The target was a WGR domain-containing protein from Agaricales.

Target sequence: MSSTKRSTKSGPKSRYQIIKDGWGSRTNFQYSYGLKMTPEDIEEGNRILEAFEEQEKLEWEEANKNK

Starting nanobody, numbered sequentially along the chain: QVQLQESGGGLVMTGGSLRLSCAVSGRGFGLYTIAWFRQAPGKEREFVSGMLIVIEKPYSADSVKDRFTISRDKTKNTVYLQMNSLKPEDTAVYYCAAARLTPKAFLREPSDFDYWGQGTQVTVSS

Predicted starting complex, target first:
Amino acid sequence: MSSTKRSTKSGPKSRYQIIKDGWGSRTNFQYSYGLKMTPEDIEEGNRILEAFEEQEKLEWEEANKNK
Amino acid sequence: QVQLQESGGGLVMTGGSLRLSCAVSGRGFGLYTIAWFRQAPGKEREFVSGMLIVIEKPYSADSVKDRFTISRDKTKNTVYLQMNSLKPEDTAVYYCAAARLTPKAFLREPSDFDYWGQGTQVTVSS
């Protein structure tokens, strides 16, 4: 049962938690995708983060469905 | 959970063109990276071209980027690999693969991919 994973028992990870866990900062997230901190690239980064959020939601829902 | 089916392989002469298709079934197509890999006889599976679907961002191996183009069909969950100016060294089994999102961007290693198709043979004759 023990794991280094922080629990998402009350719900899926927030965008803040996703960024922090994966990259530490928004700037690091942007850089990893070849994005700058310009308004256009921030908007593109937001679309990627929306996909991460949807993935977290679907995974959380599946984990709670199989009981 | 996700299933991939490649099609479009075959025999073609040097200089010719082929278009491979990868039909993706299952939930969450928009959340995947879809990539093409190939494996020639006696060689390891190697990355060819990929697309981060959510933003439709393509990326390719340097060896093929000026001859191969990855694209997708907006109306169905299908990804294409257009292969032009084919050479005998392009002969291989081509695989379509899918990976869920991870913090590692622009995935290129076979071990990064969660789901694989059965492959389609491309043979380029001289």

All structures and binding outcomes here were predicted by computation, not measured.

Round 1 tried L101P/F106T, and predicted binding deteriorated sharply relative to the starting design. In the binder's CDR3, L101 had rested against target A51 and F52 and made a backbone hydrogen bond to Q55, while F106 lay against target Y33. The variant could not be placed reliably. Proline lacks a backbone NH and threonine lacks an aromatic ring, so either replacement could have been responsible.

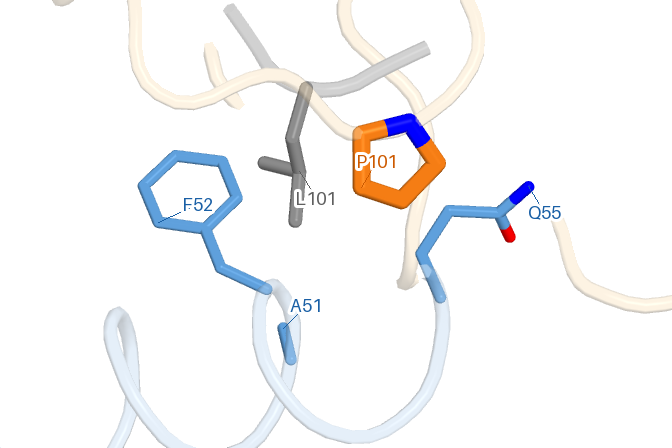
L101P beside target A51, F52 and Q55, with the old side chain gray, the new one orange and target residues blue. Dashes in these pictures mark polar contacts in a single prediction; the discussion ignores those that don't recur across predictions.

Round 2 made P58T, and modelled binding resembled that of the running best. Neither residue at this CDR2 position touched the target consistently, which probably explained the indifference. The starting design was retained.

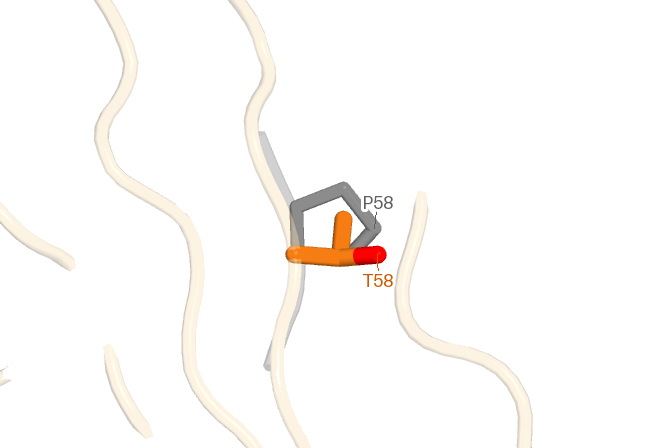
P58T, with no target residue near enough to draw.

When round 3 introduced T102D/A105E, the computed verdict was severe impairment. Binder T102 had grazed target W23, Y33 and F52, and A105 had sat against Y33. No dependable complex emerged. Carboxylates are costly to strip of water, and these aromatic neighbours may have offered little in return.

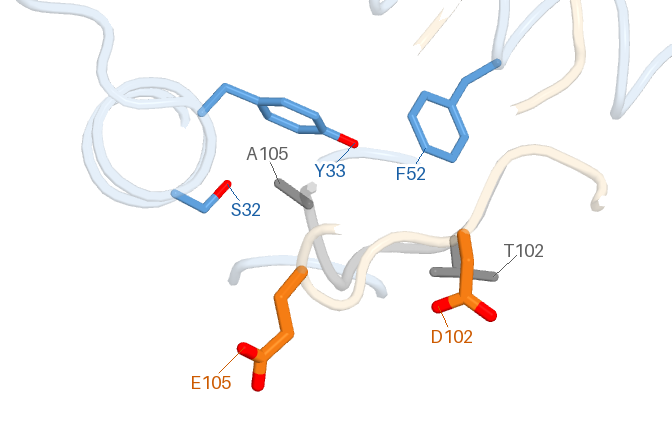
T102D/A105E with target S32, Y33 and F52.

With L101I applied in round 4, predicted binding was reduced. Isoleucine kept the contact with target F52 and the backbone bond to Q55 but lost A51. New contacts from binder I55 to target R47 and from the T102 backbone to target Y33 did not compensate. Branching closer to the backbone apparently fitted this site less well.

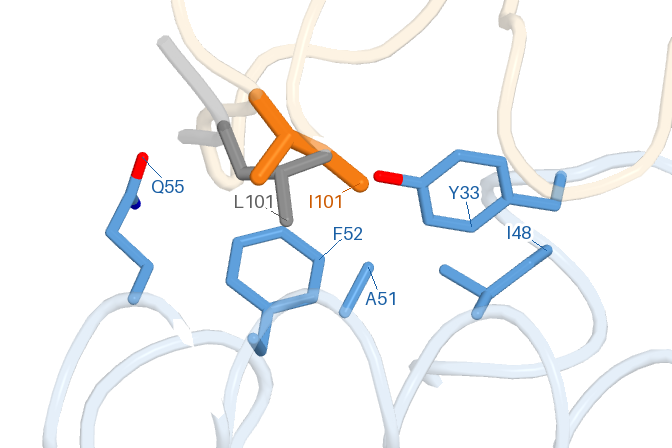
L101I among target Y33, I48, A51, F52 and Q55.

With R27F in place in round 5, the binder was predicted to underperform the running best by far. R27, in CDR1, had only brushed target L58, and phenylalanine found no stable partner. Binder L31 lost target E54 and Q55, and L52 lost I48, although V54 gained R47 and L101 leaned on Q55. The harm may therefore have come indirectly, through a shift in how the loops sat.

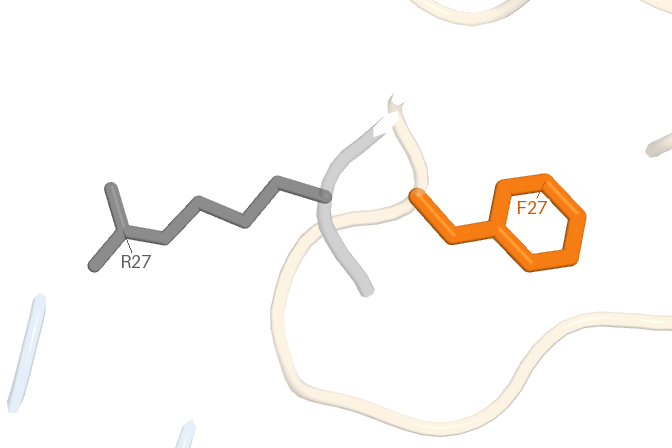
R27F, with the old binder laid onto the new pose and no target residue close enough to show.

Round 6 brought R27H/L31H, and computed binding deteriorated. H27 made no lasting contact. Binder L31 had spanned target A51, E54 and Q55, whereas histidine missed E54, and R100 picked up Q55. The more polar ring may have covered this stretch of helix less well, though the replacements were not tested separately.

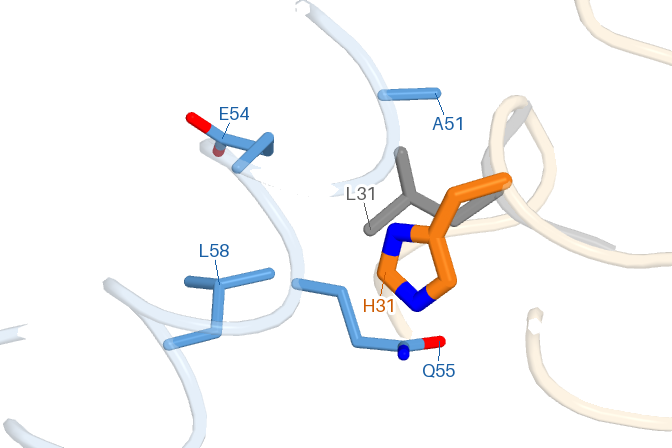
L31H near target A51, E54, Q55 and L58.

In round 7, predicted binding by the G28N/I55N variant surpassed that of the running best. N28 lightly touched target L58, where glycine had made no consistent contact. In CDR2, N55 kept isoleucine's contacts with target E44 and I48 and added a hydrogen bond to E44. Binder L101 also settled against target Q55, and the T102 backbone bonded to Y33. Either asparagine might have helped, and both were carried forward.

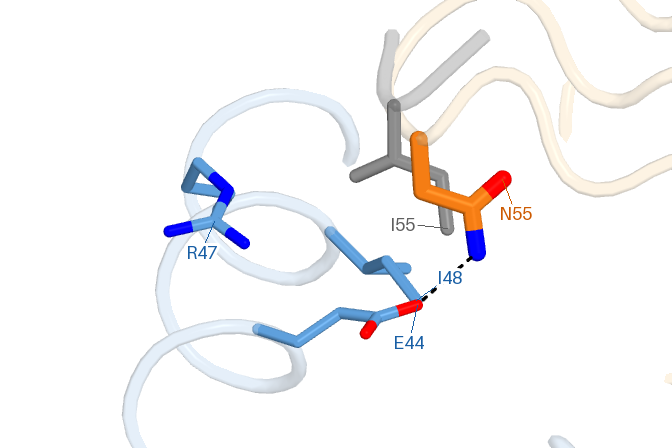
I55N beside target E44, R47 and I48.

Round 8 introduced L101V/A105I, and the predicted verdict was heavy impairment. Binder L101 had covered target A51, F52 and Q55, with A105 against Y33, but the variant had no trustworthy placement. Valine shares isoleucine's early branching and has less reach, while the larger residue at 105 may have crowded the tyrosine.

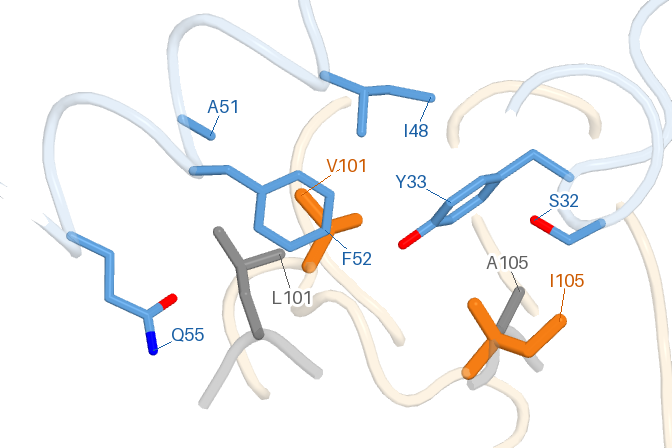
L101V/A105I with target S32, Y33, I48, A51, F52 and Q55.

With L31P/F106E applied in round 9, modelled binding was greatly reduced. P31 held target A51 but gave up E54 and Q55, and E106 lost phenylalanine's contact with Y33. Binder L52 and N55 also left target I48, and L101 no longer leaned on Q55. Losing nonpolar surface in both CDR1 and CDR3 seemed to loosen the whole interface.

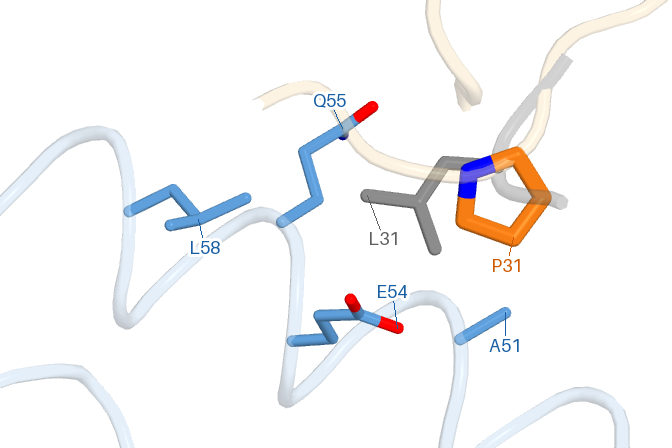
L31P near target A51, E54, Q55 and L58.

With L52I/L101V in place in round 10, the binder fell far short of the running best in the prediction. Binder L52, in CDR2, had bridged target Y33 and I48, and L101 had lain over A51, F52 and Q55. The variant's position on the target was uncertain. Both replacements preserved hydrophobicity, which suggested that shape mattered too.

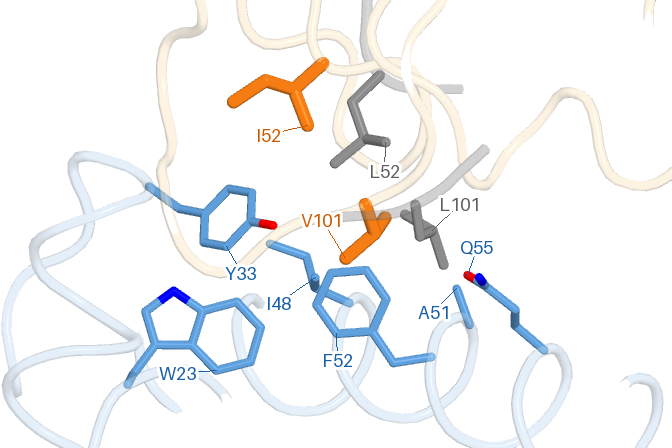
L52I/L101V among target W23, Y33, I48, A51, F52 and Q55.

Round 11 tested L31N, and predicted binding deteriorated. Where leucine had lain firmly against target A51, E54 and Q55, asparagine only skimmed them and L58. Binder N55 lost target I48, and L101 eased away from Q55. This isolated change suggested that position 31 benefited from nonpolar bulk, since even glutamate and glutamine offer methylene groups to lean on.

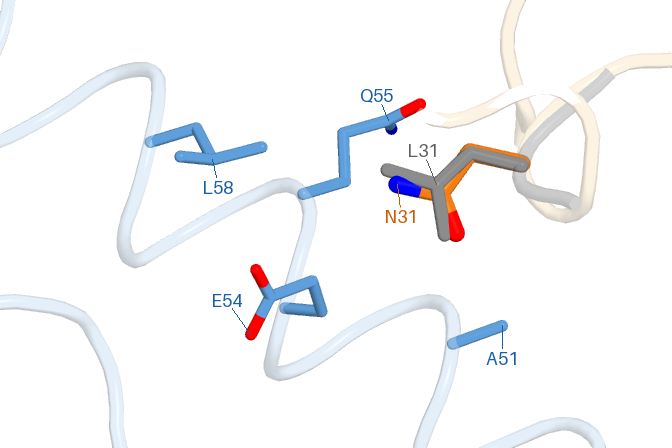
L31N beside target A51, E54, Q55 and L58.

In round 12, computed binding by the L31F/L101Y variant trailed far behind the running best. The binder's leucines had shared target A51 and Q55, and with rings in their place no credible complex was found. Aromatic side chains may have been too bulky to share that face of the helix.

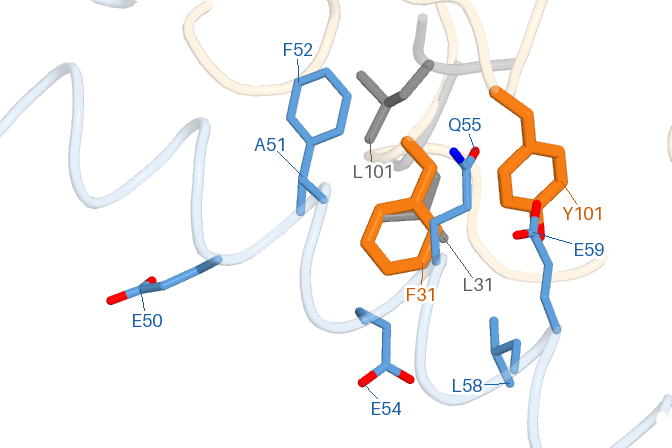
L31F/L101Y laid onto the earlier design's pose, with target E50, A51, F52, E54, Q55, L58 and E59.

When round 13 introduced P103A/A105S, the modelled verdict was a large impairment. Binder A103 kept proline's contacts with target G22 and W23, including the backbone bond to W23. S105 stayed against target Y33 and added hydrogen bonds to the side chain and backbone of S32. However, binder L101 eased off target Q55, and T102 lost its bond to Y33. These contacts did not explain so large a drop, though losing proline's rigidity might have contributed.

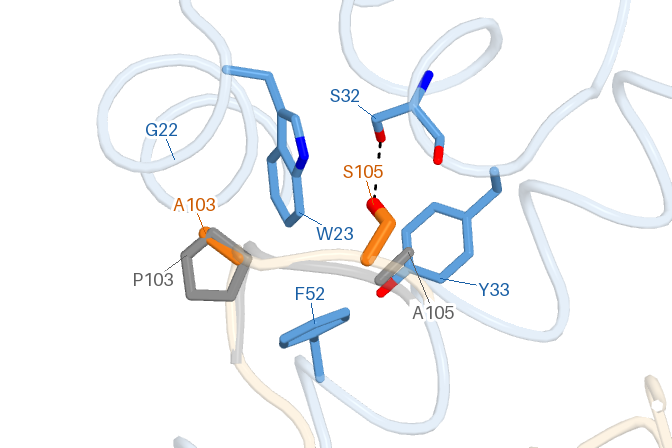
P103A/A105S with target G22, W23, S32, Y33 and F52.

With L52F/P103F applied in round 14, predicted binding was strongly reduced. The binder's new F52 still met target Y33 and I48, and F103 kept proline's contacts while also reaching the target's F52. Meanwhile, binder N55 lost target I48 and T102 lost its bond to Y33. The larger rings may have displaced their neighbours, and proline's restraint on the loop was again missing.

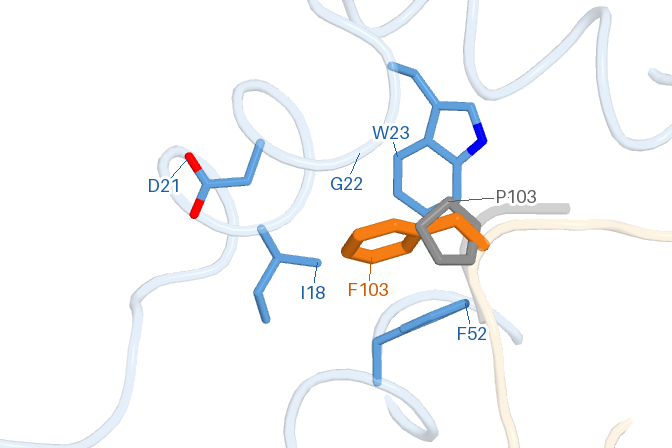
P103F near target I18, D21, G22, W23 and F52.

With T102W in place in round 15, the binder was computed to underperform the running best by a wide margin. Binder T102 had made a backbone hydrogen bond to target Y33, but the tryptophan variant yielded no reliable arrangement. There was probably too little room for an indole beside the target's own aromatic rings.

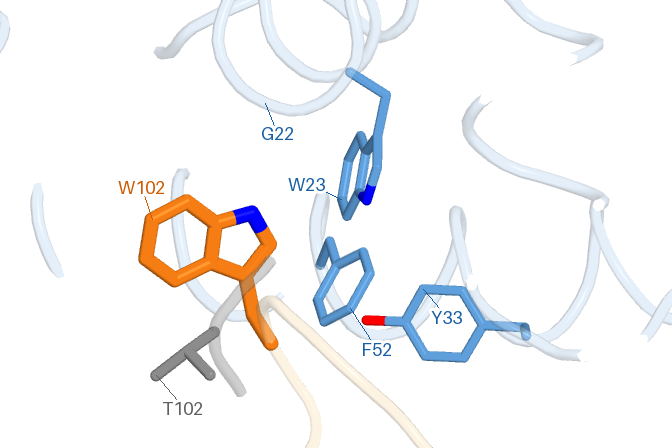
T102W among target G22, W23, Y33 and F52.

Round 16 made N55V, and predicted binding improved. Valine gave up the hydrogen bond to target E44, kept contact with E44 and I48, and added R47. Binder K57 regained a salt bridge to target E44 that the starting design had made, while T102 lost its bond to Y33. A compact side chain perhaps covered this patch while leaving the glutamate available to the lysine. V55 joined N28 in the running best.

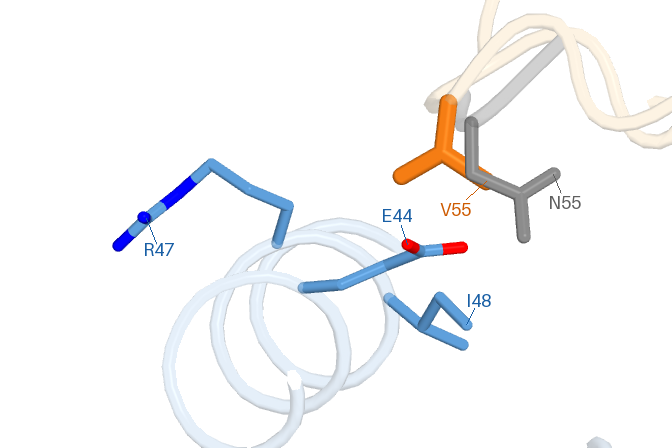
N55V beside target E44, R47 and I48.

In round 17, modelled binding by the L31F/V55I variant lagged well behind the running best. F31 kept target E54 and Q55 but traded A51 for L58, while I55 touched the same residues as valine. The loss of A51 pointed toward the phenylalanine, although isoleucine's extra bulk could not be excluded.

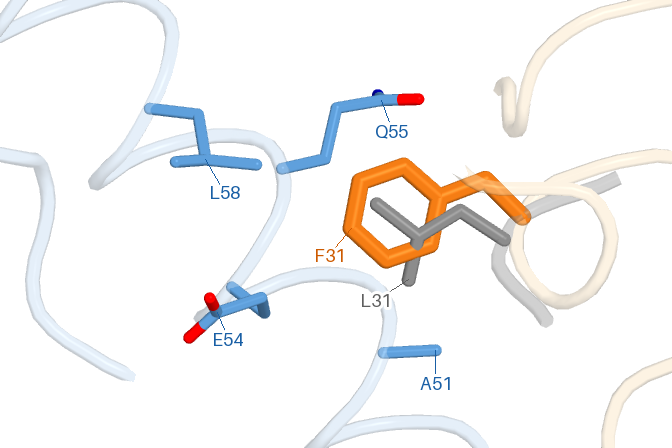
L31F near target A51, E54, Q55 and L58.

Round 18 introduced L101Y/A105V, and the predicted verdict was severe impairment. Binder L101 had fitted against target A51, F52 and Q55, and A105 against S32 and Y33. The variant could not be positioned with any certainty. Enlarging both residues plausibly overfilled a close-fitting surface.

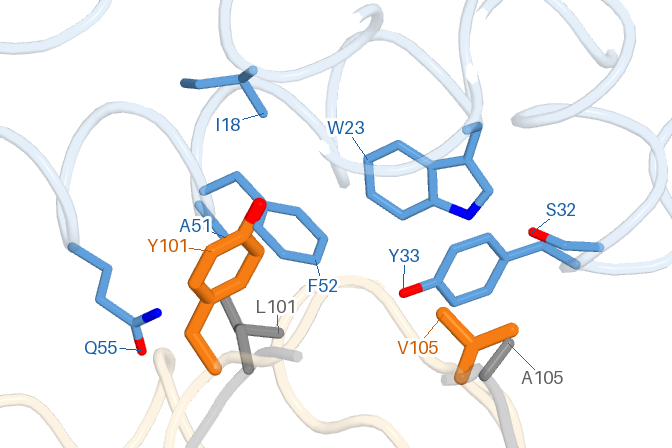
L101Y/A105V laid onto the earlier design's pose, with target I18, W23, S32, Y33, A51, F52 and Q55.

With T102S/L107P applied in round 19, computed binding was enhanced. Binder S102 grazed target W23 as well as the Y33 and F52 that threonine had brushed. Neither residue at 107 engaged the target steadily, and binder V55 and L101 drew back from target R47 and Q55, respectively. The contacts did not account for the gain. Serine may have eased crowding, or proline may have stiffened CDR3. Both were kept.

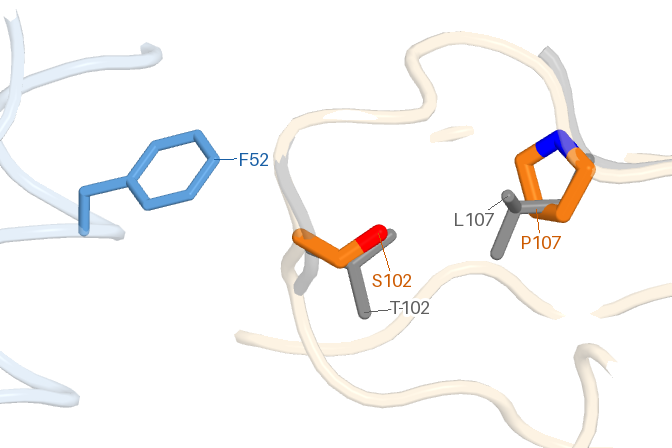
T102S/L107P with target F52.

The best design overall carried G28N/I55V/T102S/L107P. It was predicted to bind far better than the start, with a confidently modelled interface.

Final sequence: QVQLQESGGGLVMTGGSLRLSCAVSGRNFGLYTIAWFRQAPGKEREFVSGMLIVVEKPYSADSVKDRFTISRDKTKNTVYLQMNSLKPEDTAVYYCAAARLSPKAFPREPSDFDYWGQGTQVTVSS

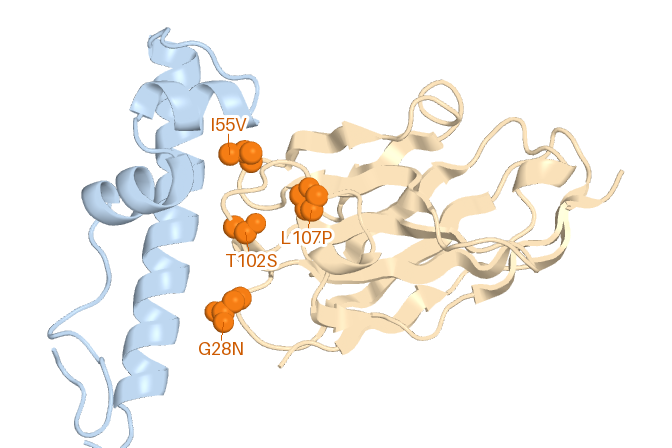
The whole final complex, with the target pale blue, the binder pale orange and side chains that differ from the start as orange spheres.

For this target, the predictions favored medium-sized nonpolar side chains along the helix from E44 to L58. Leucine was preferred at binder position 101, against target A51 and F52 with a backbone bond to Q55, and at 31, against A51, E54 and Q55. Binder L52, V54 and a compact V55 surrounded target I48. At the ends of that stretch, binder K57 paired with target E44 and N28 rested on L58.

The target's aromatic patch appeared to suit a small residue at binder 102, proline at 103 against G22 and W23, and alanine at 105 and phenylalanine at 106 against Y33, though much of that evidence came from paired replacements. The predictions argued against acidic or enlarged side chains at this patch, against exchanging the interface leucines for aromatic, polar or β-branched residues or proline, and against removing R27 despite its slight contact. Close fit generally seemed to matter more than extra hydrogen bonds.